Interviewer: The target is a bacterial DUF2442 domain-containing protein.

Its sequence: MEKAHIVENLEITADEIRMKIDGKQHSFKIAEISQRLKKATQKEREYFEICPTGYGIHWPLIDEDLSIDGLLGIKHIPKRLKTKETTVK

The starting minibinder: QEEYEIGKAEPIEKDEDGVVLTLKRIYPNLFRLKFVKDGEEFYVWVYIEDEEDLEIIIRKVIEILSGNVKEIIEALKKLAEEMDVPIEFRVRKQ

Co-folded model of the target and the binder:
Amino acid sequence: MEKAHIVENLEITADEIRMKIDGKQHSFKIAEISQRLKKATQKEREYFEICPTGYGIHWPLIDEDLSIDGLLGIKHIPKRLKTKETTVK
Amino acid sequence: QEEYEIGKAEPIEKDEDGVVLTLKRIYPNLFRLKFVKDGEEFYVWVYIEDEEDLEIIIRKVIEILSGNVKEIIEALKKLAEEMDVPIEFRVRKQ
């Protein structure tokens, strides 16, 4: 399985999350990306797990998930079958 | 039509033993399934390019909920290997 993104060097300060994504340094304001992270203690923020395939980050202590595509503003829409609609229930 | 609202964790199934499967849409293509079995929290992340694959994965996860922890782990490994979409899971003590 090829990785979607390579995420390295995640650091969390009082108001920002910084990381290298696909070789480029990024900084995101916590208040702009997650209310749960904004309200969290620094200890809760610092305990995170990065998805090995690079799709997301999970914070177990506050049960928060962020999408790397979401942080970058990249939007993929799941496709539907062209000749047949998927029935919901 | 968007069936699942981004950021909202919803119960989508409850089995005979009372195990509740919840689904959260993290971003348009990224979903997280969660359930608790025998004191272990199971998290399953799925990246979907085709909506049909999400329904298939949900059905397969529902089928394994009746197993014990070891059987569920083995079934999740097999699911991640057989599907063409990225699937990752974690198991944590509750």

Designer: Every structure and every effect on binding described here is predicted by computation, not measured.

Interviewer: The first round puts arginine in place of the binder's Lys24, which forms a salt bridge with target Asp65. What happens?

Designer: The change is predicted to be roughly neutral. Arginine keeps that bridge and adds one to target Asp63, but sits near the target's Arg36, so repulsion may offset the gain. The starting design remains the template, the best design so far, on which each round builds.

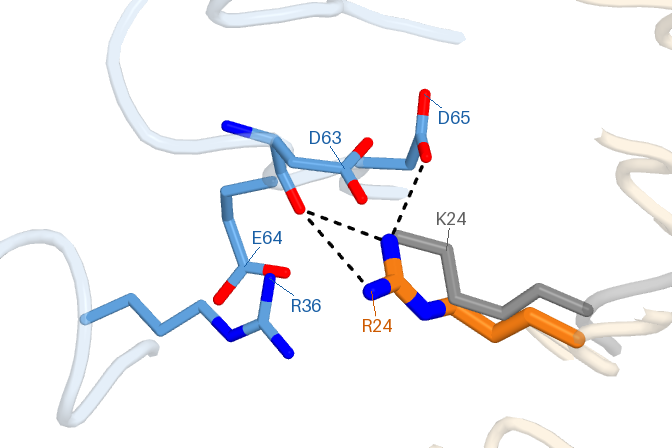
Arginine (orange) in place of binder Lys24 (gray), with target Arg36, Asp63, Glu64 and Asp65 in blue. Only one of the repeated predictions is pictured each time, with dashes for its possible hydrogen bonds; the discussion ignores those that don't recur across predictions.

Interviewer: Binder Tyr27 lies against target Ser67, Asp69, Gly70 and Ile74, hydrogen bonding to the Ile74 backbone. What about aspartate in its place?

Designer: Predicted affinity falls. The binder shifts, and aspartate bonds to Ser67 but brings its negative charge near Asp69. That repulsion and the missing ring probably both count.

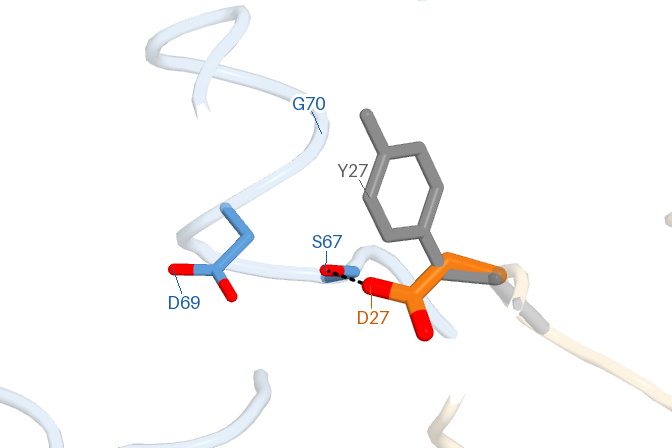
Aspartate in place of Tyr27 near target Ser67, Asp69 and Gly70, with the old binder overlaid on the new pose.

Interviewer: And threonine in place of Tyr27, with serine in place of binder Asn68, which has no lasting target contact?

Designer: The pair is predicted to be strongly deleterious. Threonine only grazes target Ser67, and the new serine finds no steady partner. The binder moves, and its Ile26 leaves target Leu66 and Ser67. Losing the ring is the likelier cause, though neither change is isolated.

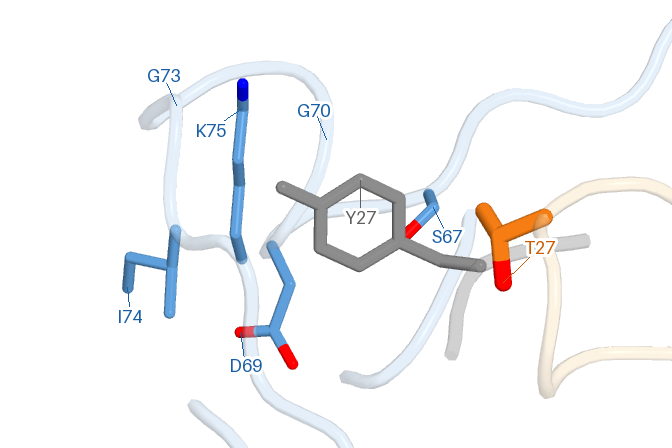
Threonine in place of Tyr27, with target Ser67, Asp69, Gly70 and Ile74.

Interviewer: Binder Arg90 just brushes target Glu49 and Pro52. How does glutamate do in its place?

Designer: Predicted affinity falls sharply. The new acid sits near target Glu49 and the pose shifts, suggesting that charge matters even where direct contact is slight.

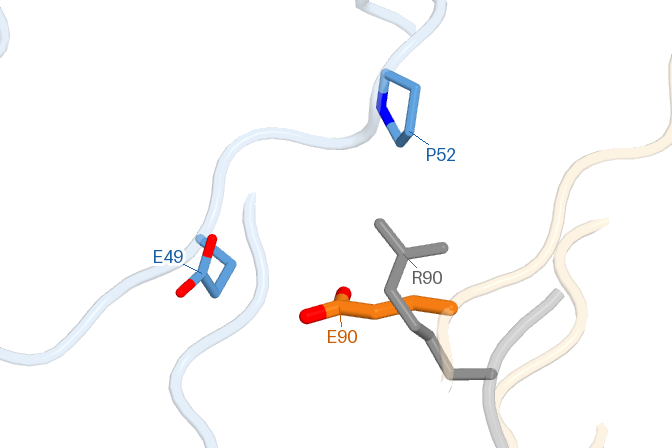
Glutamate in place of Arg90, with target Glu49 and Pro52.

Interviewer: Next come glutamine in place of binder Tyr43, which rests on target His58, and isoleucine in place of binder Asp50, which skims target Lys79 and Leu81.

Designer: Together they are predicted to be deleterious. Glutamine hydrogen bonds to His58 and isoleucine meets Leu81, so the contacts don't explain the loss.

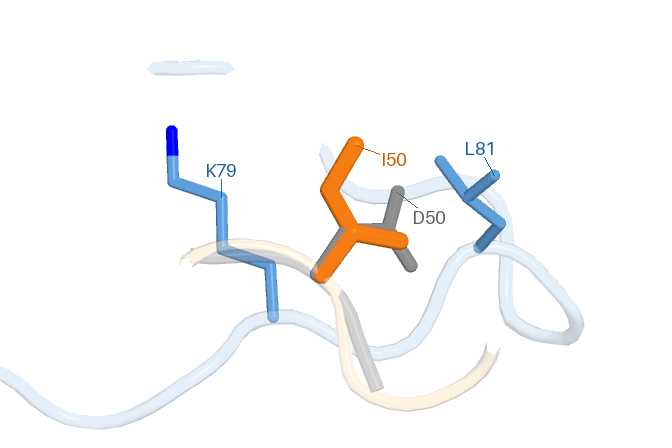
Isoleucine in place of Asp50, with target Lys79 and Leu81.

Interviewer: Suppose aspartate in place of Tyr27 returns, now with phenylalanine in place of binder Leu30, which touches target Tyr55 and Ser67.

Designer: Predicted affinity holds about level, and the template stays. Aspartate again bonds to Ser67, while phenylalanine keeps leucine's partners and reaches target Gly56. Since aspartate alone is predicted to hurt, the ring at 30 appears to compensate, perhaps by covering more surface.

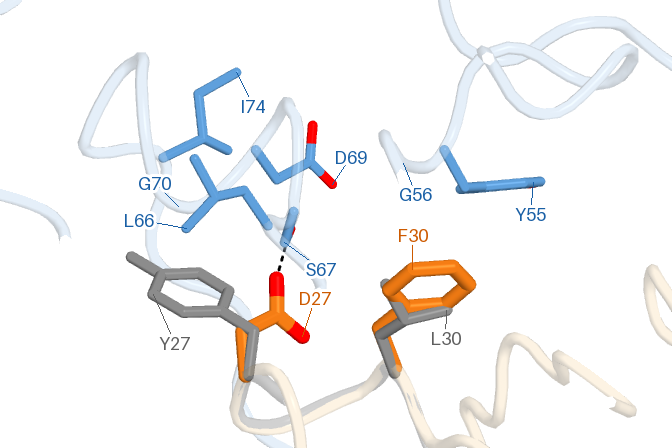
Aspartate in place of Tyr27 and phenylalanine in place of Leu30, with target Tyr55, Gly56, Ser67 and Asp69.

Interviewer: What about glycine in place of Tyr27, plus arginine in place of the binder's Tyr47, which leans on target Tyr55?

Designer: Predicted affinity falls steeply. Arginine retains Tyr55 and pairs with target Asp69, but glycine scarcely reaches target Ser67, and binder Lys24 trades target Asp65 for Glu64. The new salt bridges probably cannot replace the ring's packing.

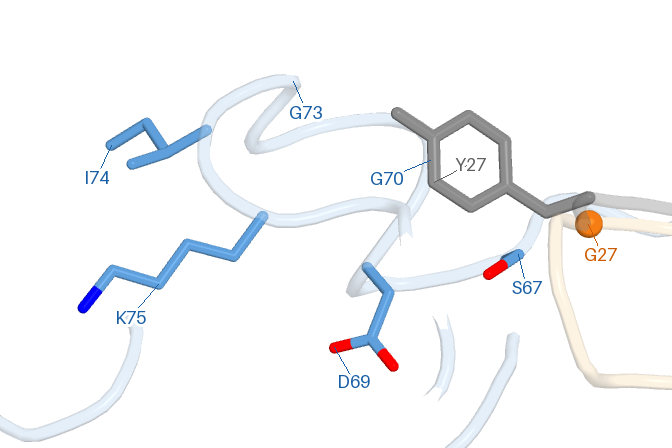
Glycine in place of Tyr27, with target Ser67, Asp69, Gly70 and Ile74.

Interviewer: And asparagine in place of Tyr27, by itself?

Designer: That is predicted to be strongly deleterious. No reliable pose emerges, so there are no contacts to explain why it fares worse than aspartate.

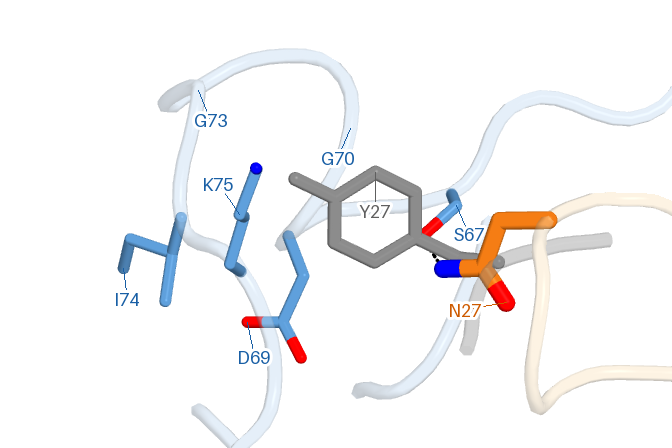
Asparagine in place of Tyr27, with target Ser67, Asp69, Gly70 and Ile74.

Interviewer: Phenylalanine in place of Tyr27 removes only the hydroxyl. What follows?

Designer: Predicted affinity falls. The ring covers the same target residues, but the hydrogen bond to the Ile74 backbone disappears. The hydroxyl therefore seems to contribute in its own right.

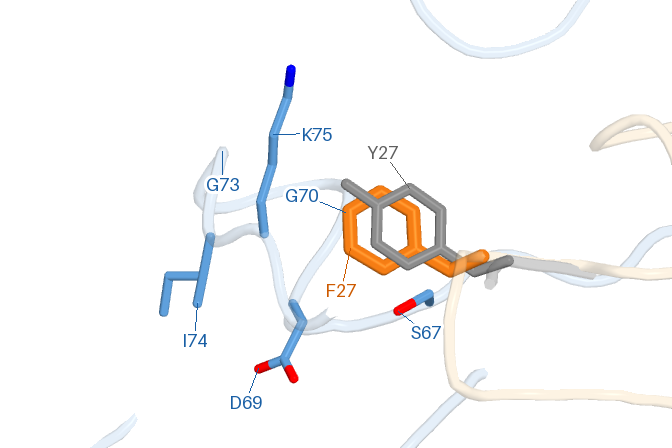
Phenylalanine in place of Tyr27, with target Ser67, Asp69, Gly70 and Ile74.

Interviewer: Now take leucine in place of binder Tyr47, beside target Tyr55, and aspartate in place of binder Glu49, whose backbone bonds to that of target Lys79.

Designer: The combination is predicted to be about neutral and isn't kept. Leucine still meets Tyr55, while aspartate only lightly touches target His76 and Lys79. A nonaromatic hydrophobic side chain may suffice at 47.

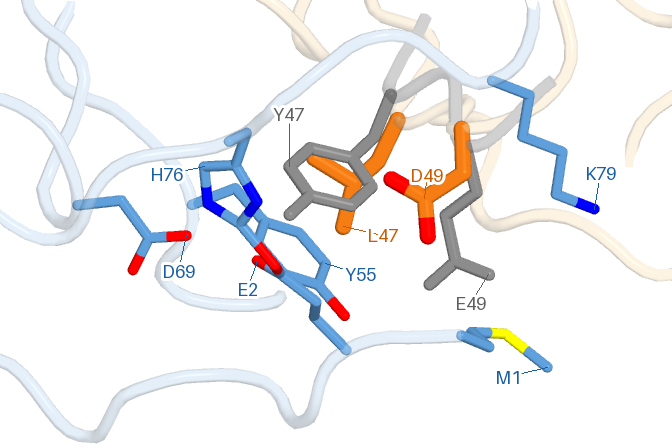
Leucine in place of binder Tyr47 and aspartate in place of binder Glu49, with target Tyr55, His76 and Lys79.

Interviewer: How about isoleucine in place of Leu30, against target Tyr55 and Ser67, with valine in place of binder Arg92, which lies on target Pro60?

Designer: Predicted affinity falls a long way. Isoleucine hardly reaches leucine's partners, valine leaves Pro60, and binder Lys34 loses its bridge to target Asp63. Both new side chains branch near the backbone and may lack the reach, but their effects can't be separated.

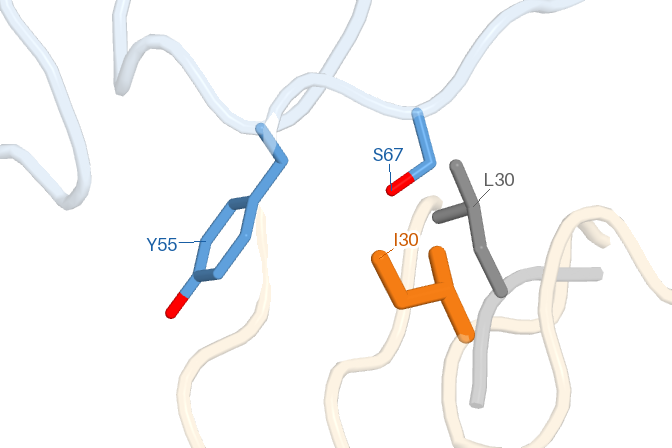
Isoleucine in place of Leu30, with target Tyr55 and Ser67.

Interviewer: Binder Glu51 has a salt bridge to target Arg80 and a backbone hydrogen bond to target Lys79. What does tyrosine do in its place?

Designer: Predicted affinity is essentially unchanged, so the template stands. Tyrosine keeps the backbone bond and spreads over target Pro78, Lys79 and Arg80. Added packing plausibly balances the lost charge pair.

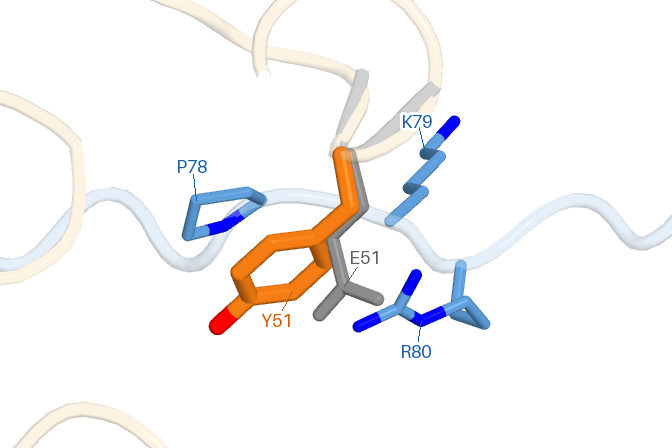
Tyrosine in place of Glu51, with target Pro78, Lys79 and Arg80.

Interviewer: And tyrosine in place of binder Ile26, which sits on the target strand at Asp65, Leu66 and Ser67?

Designer: It is predicted to be highly deleterious. The binder can't be placed with confidence, so I can only guess that the ring is too bulky there.

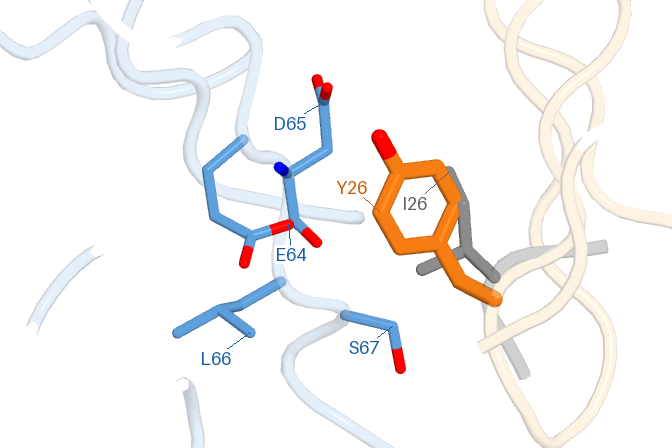
Tyrosine in place of Ile26, with target Asp65, Leu66 and Ser67.

Interviewer: This round puts glutamate in place of Tyr43, on target His58, and aspartate in place of binder Glu88, which touches target Cys51 and Pro52 and hydrogen bonds to Thr53.

Designer: Predicted affinity falls sharply. Glutamate bonds to His58 but approaches the like-charged target Asp63, while the shorter aspartate keeps only Pro52. Either change could be responsible.

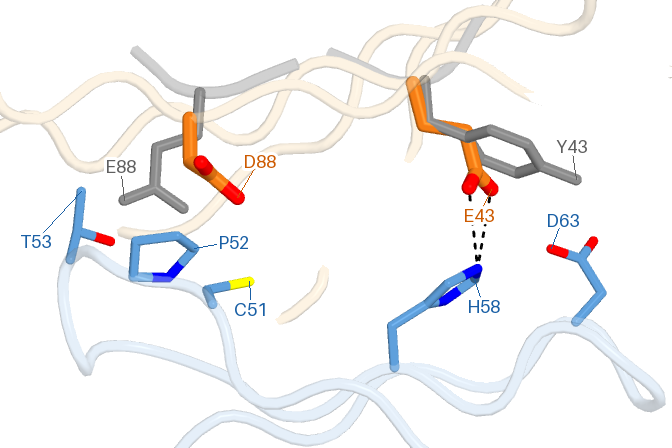
Aspartate in place of Glu88 and glutamate in place of Tyr43, with target Pro52, Thr53, His58 and Asp63.

Interviewer: What if tyrosine goes in place of that same Glu88, alongside asparagine in place of Tyr27?

Designer: The pair is predicted to be strongly deleterious. In a shifted pose, asparagine bonds to target Ser67, and tyrosine touches target Cys51 and Pro52. Asparagine alone already brings a large predicted loss, so this says little about position 88.

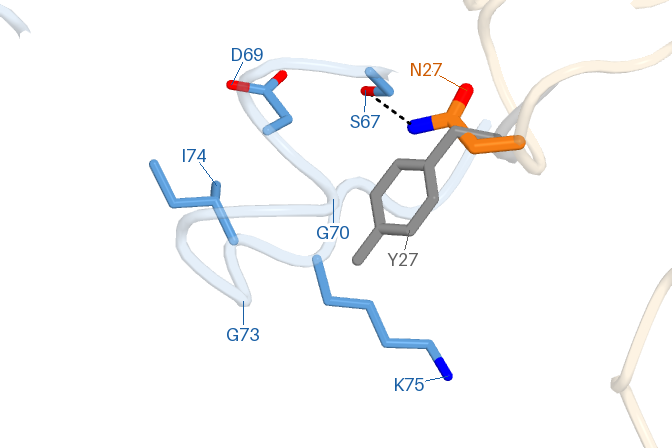
Asparagine in place of Tyr27, with target Ser67, Asp69, Gly70 and Ile74.

Interviewer: And methionine in place of binder Arg92, over target Pro60?

Designer: Predicted affinity falls. Methionine still lies on Pro60, so the contacts offer no clear reason. Arginine's positive charge may suit this acidic face of the target.

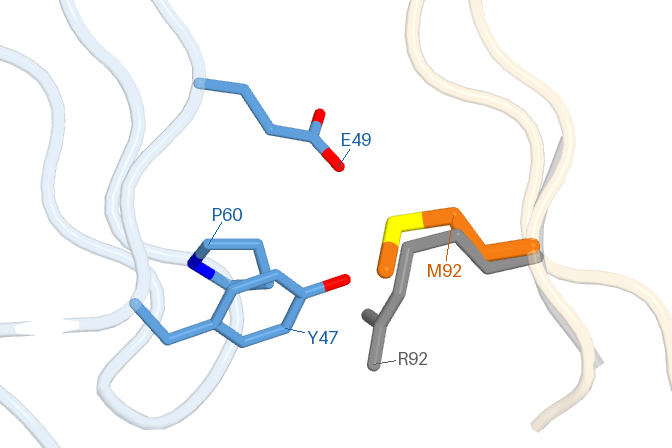
Methionine in place of Arg92, with the target's Tyr47, Glu49 and Pro60.

Interviewer: Next is tyrosine in place of Leu30, by target Tyr55 and Ser67, with lysine in place of binder Glu49, the backbone partner of target Lys79.

Designer: Predicted affinity rises, and both changes enter the template. Tyrosine keeps leucine's contacts and adds target Gly56, lysine preserves the backbone bond, and binder Ile48 now meets target Pro78. The earlier phenylalanine result suggests the ring helps, but lysine may contribute too.

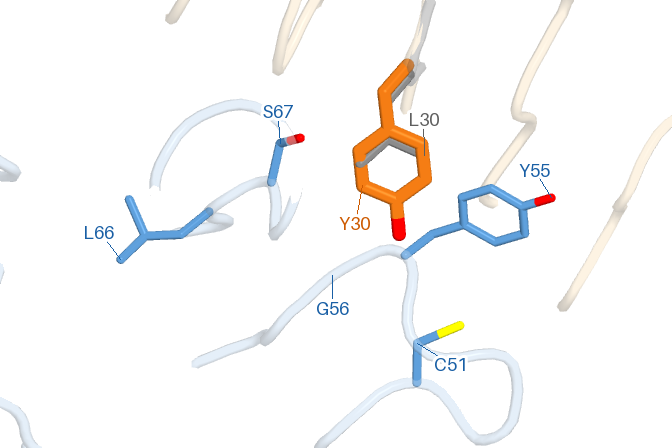
Tyrosine in place of Leu30, with target Tyr55, Gly56 and Ser67.

Interviewer: In this template, binder Glu88 touches target Cys51 and Pro52 without bonding to Thr53. What about serine in its place?

Designer: The change is predicted to be beneficial and is kept. Serine makes only glancing contact with those residues, which doesn't explain the gain. Removing a negative charge may free nearby binder Arg90, which in this design forms a salt bridge with target Glu49.

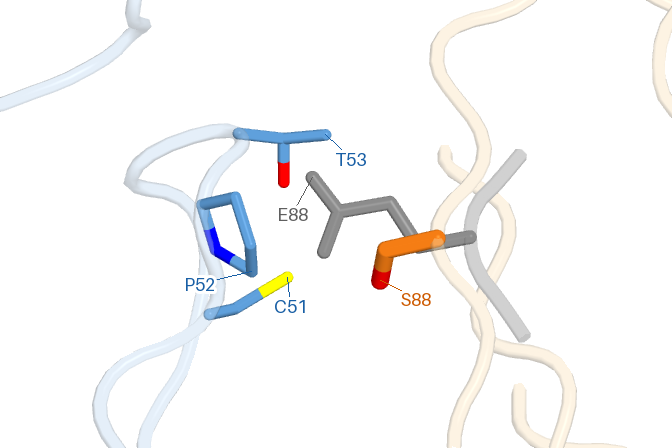
Serine in place of Glu88, with target Cys51, Pro52 and Thr53.

Interviewer: Which design comes out best overall?

Designer: The predictions favor the one with tyrosine in place of Leu30, lysine in place of Glu49 and serine in place of Glu88: QEEYEIGKAEPIEKDEDGVVLTLKRIYPNYFRLKFVKDGEEFYVWVYIKDEEDLEIIIRKVIEILSGNVKEIIEALKKLAEEMDVPISFRVRKQ

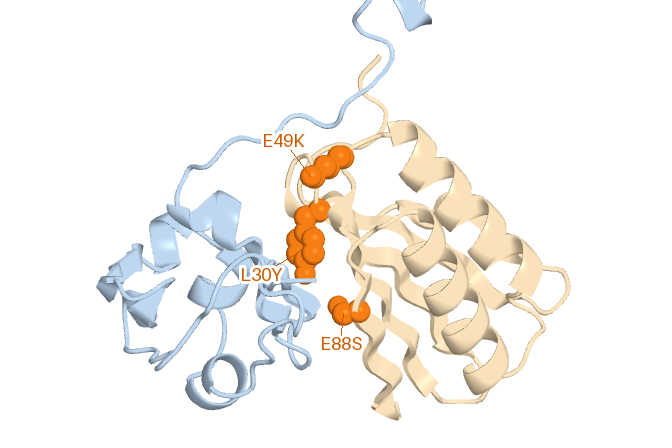
The final complex, with the target pale blue, the binder pale orange and the side chains that differ from the start as orange spheres.

Interviewer: So what does this target want from a binder?

Designer: The predictions favor close packing around the target strand from Asp65 to Ser67. On the binder, that means isoleucine at 26, tyrosine at 27 for both ring and hydroxyl, and probably an aromatic at 30 to cover target Tyr55 and Gly56.

They also favor positive charge facing the target's acids. Binder Lys24, Arg32 and Lys34 pair with target Asp63 and Asp65, binder Arg90 pairs with target Glu49, and arginine is preferred at 92, with serine at 88. Binder Tyr43 and Trp45 cover target His58. Binder positions 49 and 51 hold target Lys79 through the backbone and, like 47, seem to tolerate other side chains.

The predictions argue against replacing the binder's Tyr27, putting a bulky ring at 26, placing an acid at 90 or giving up Arg92, and less certainly against glutamine or glutamate at 43.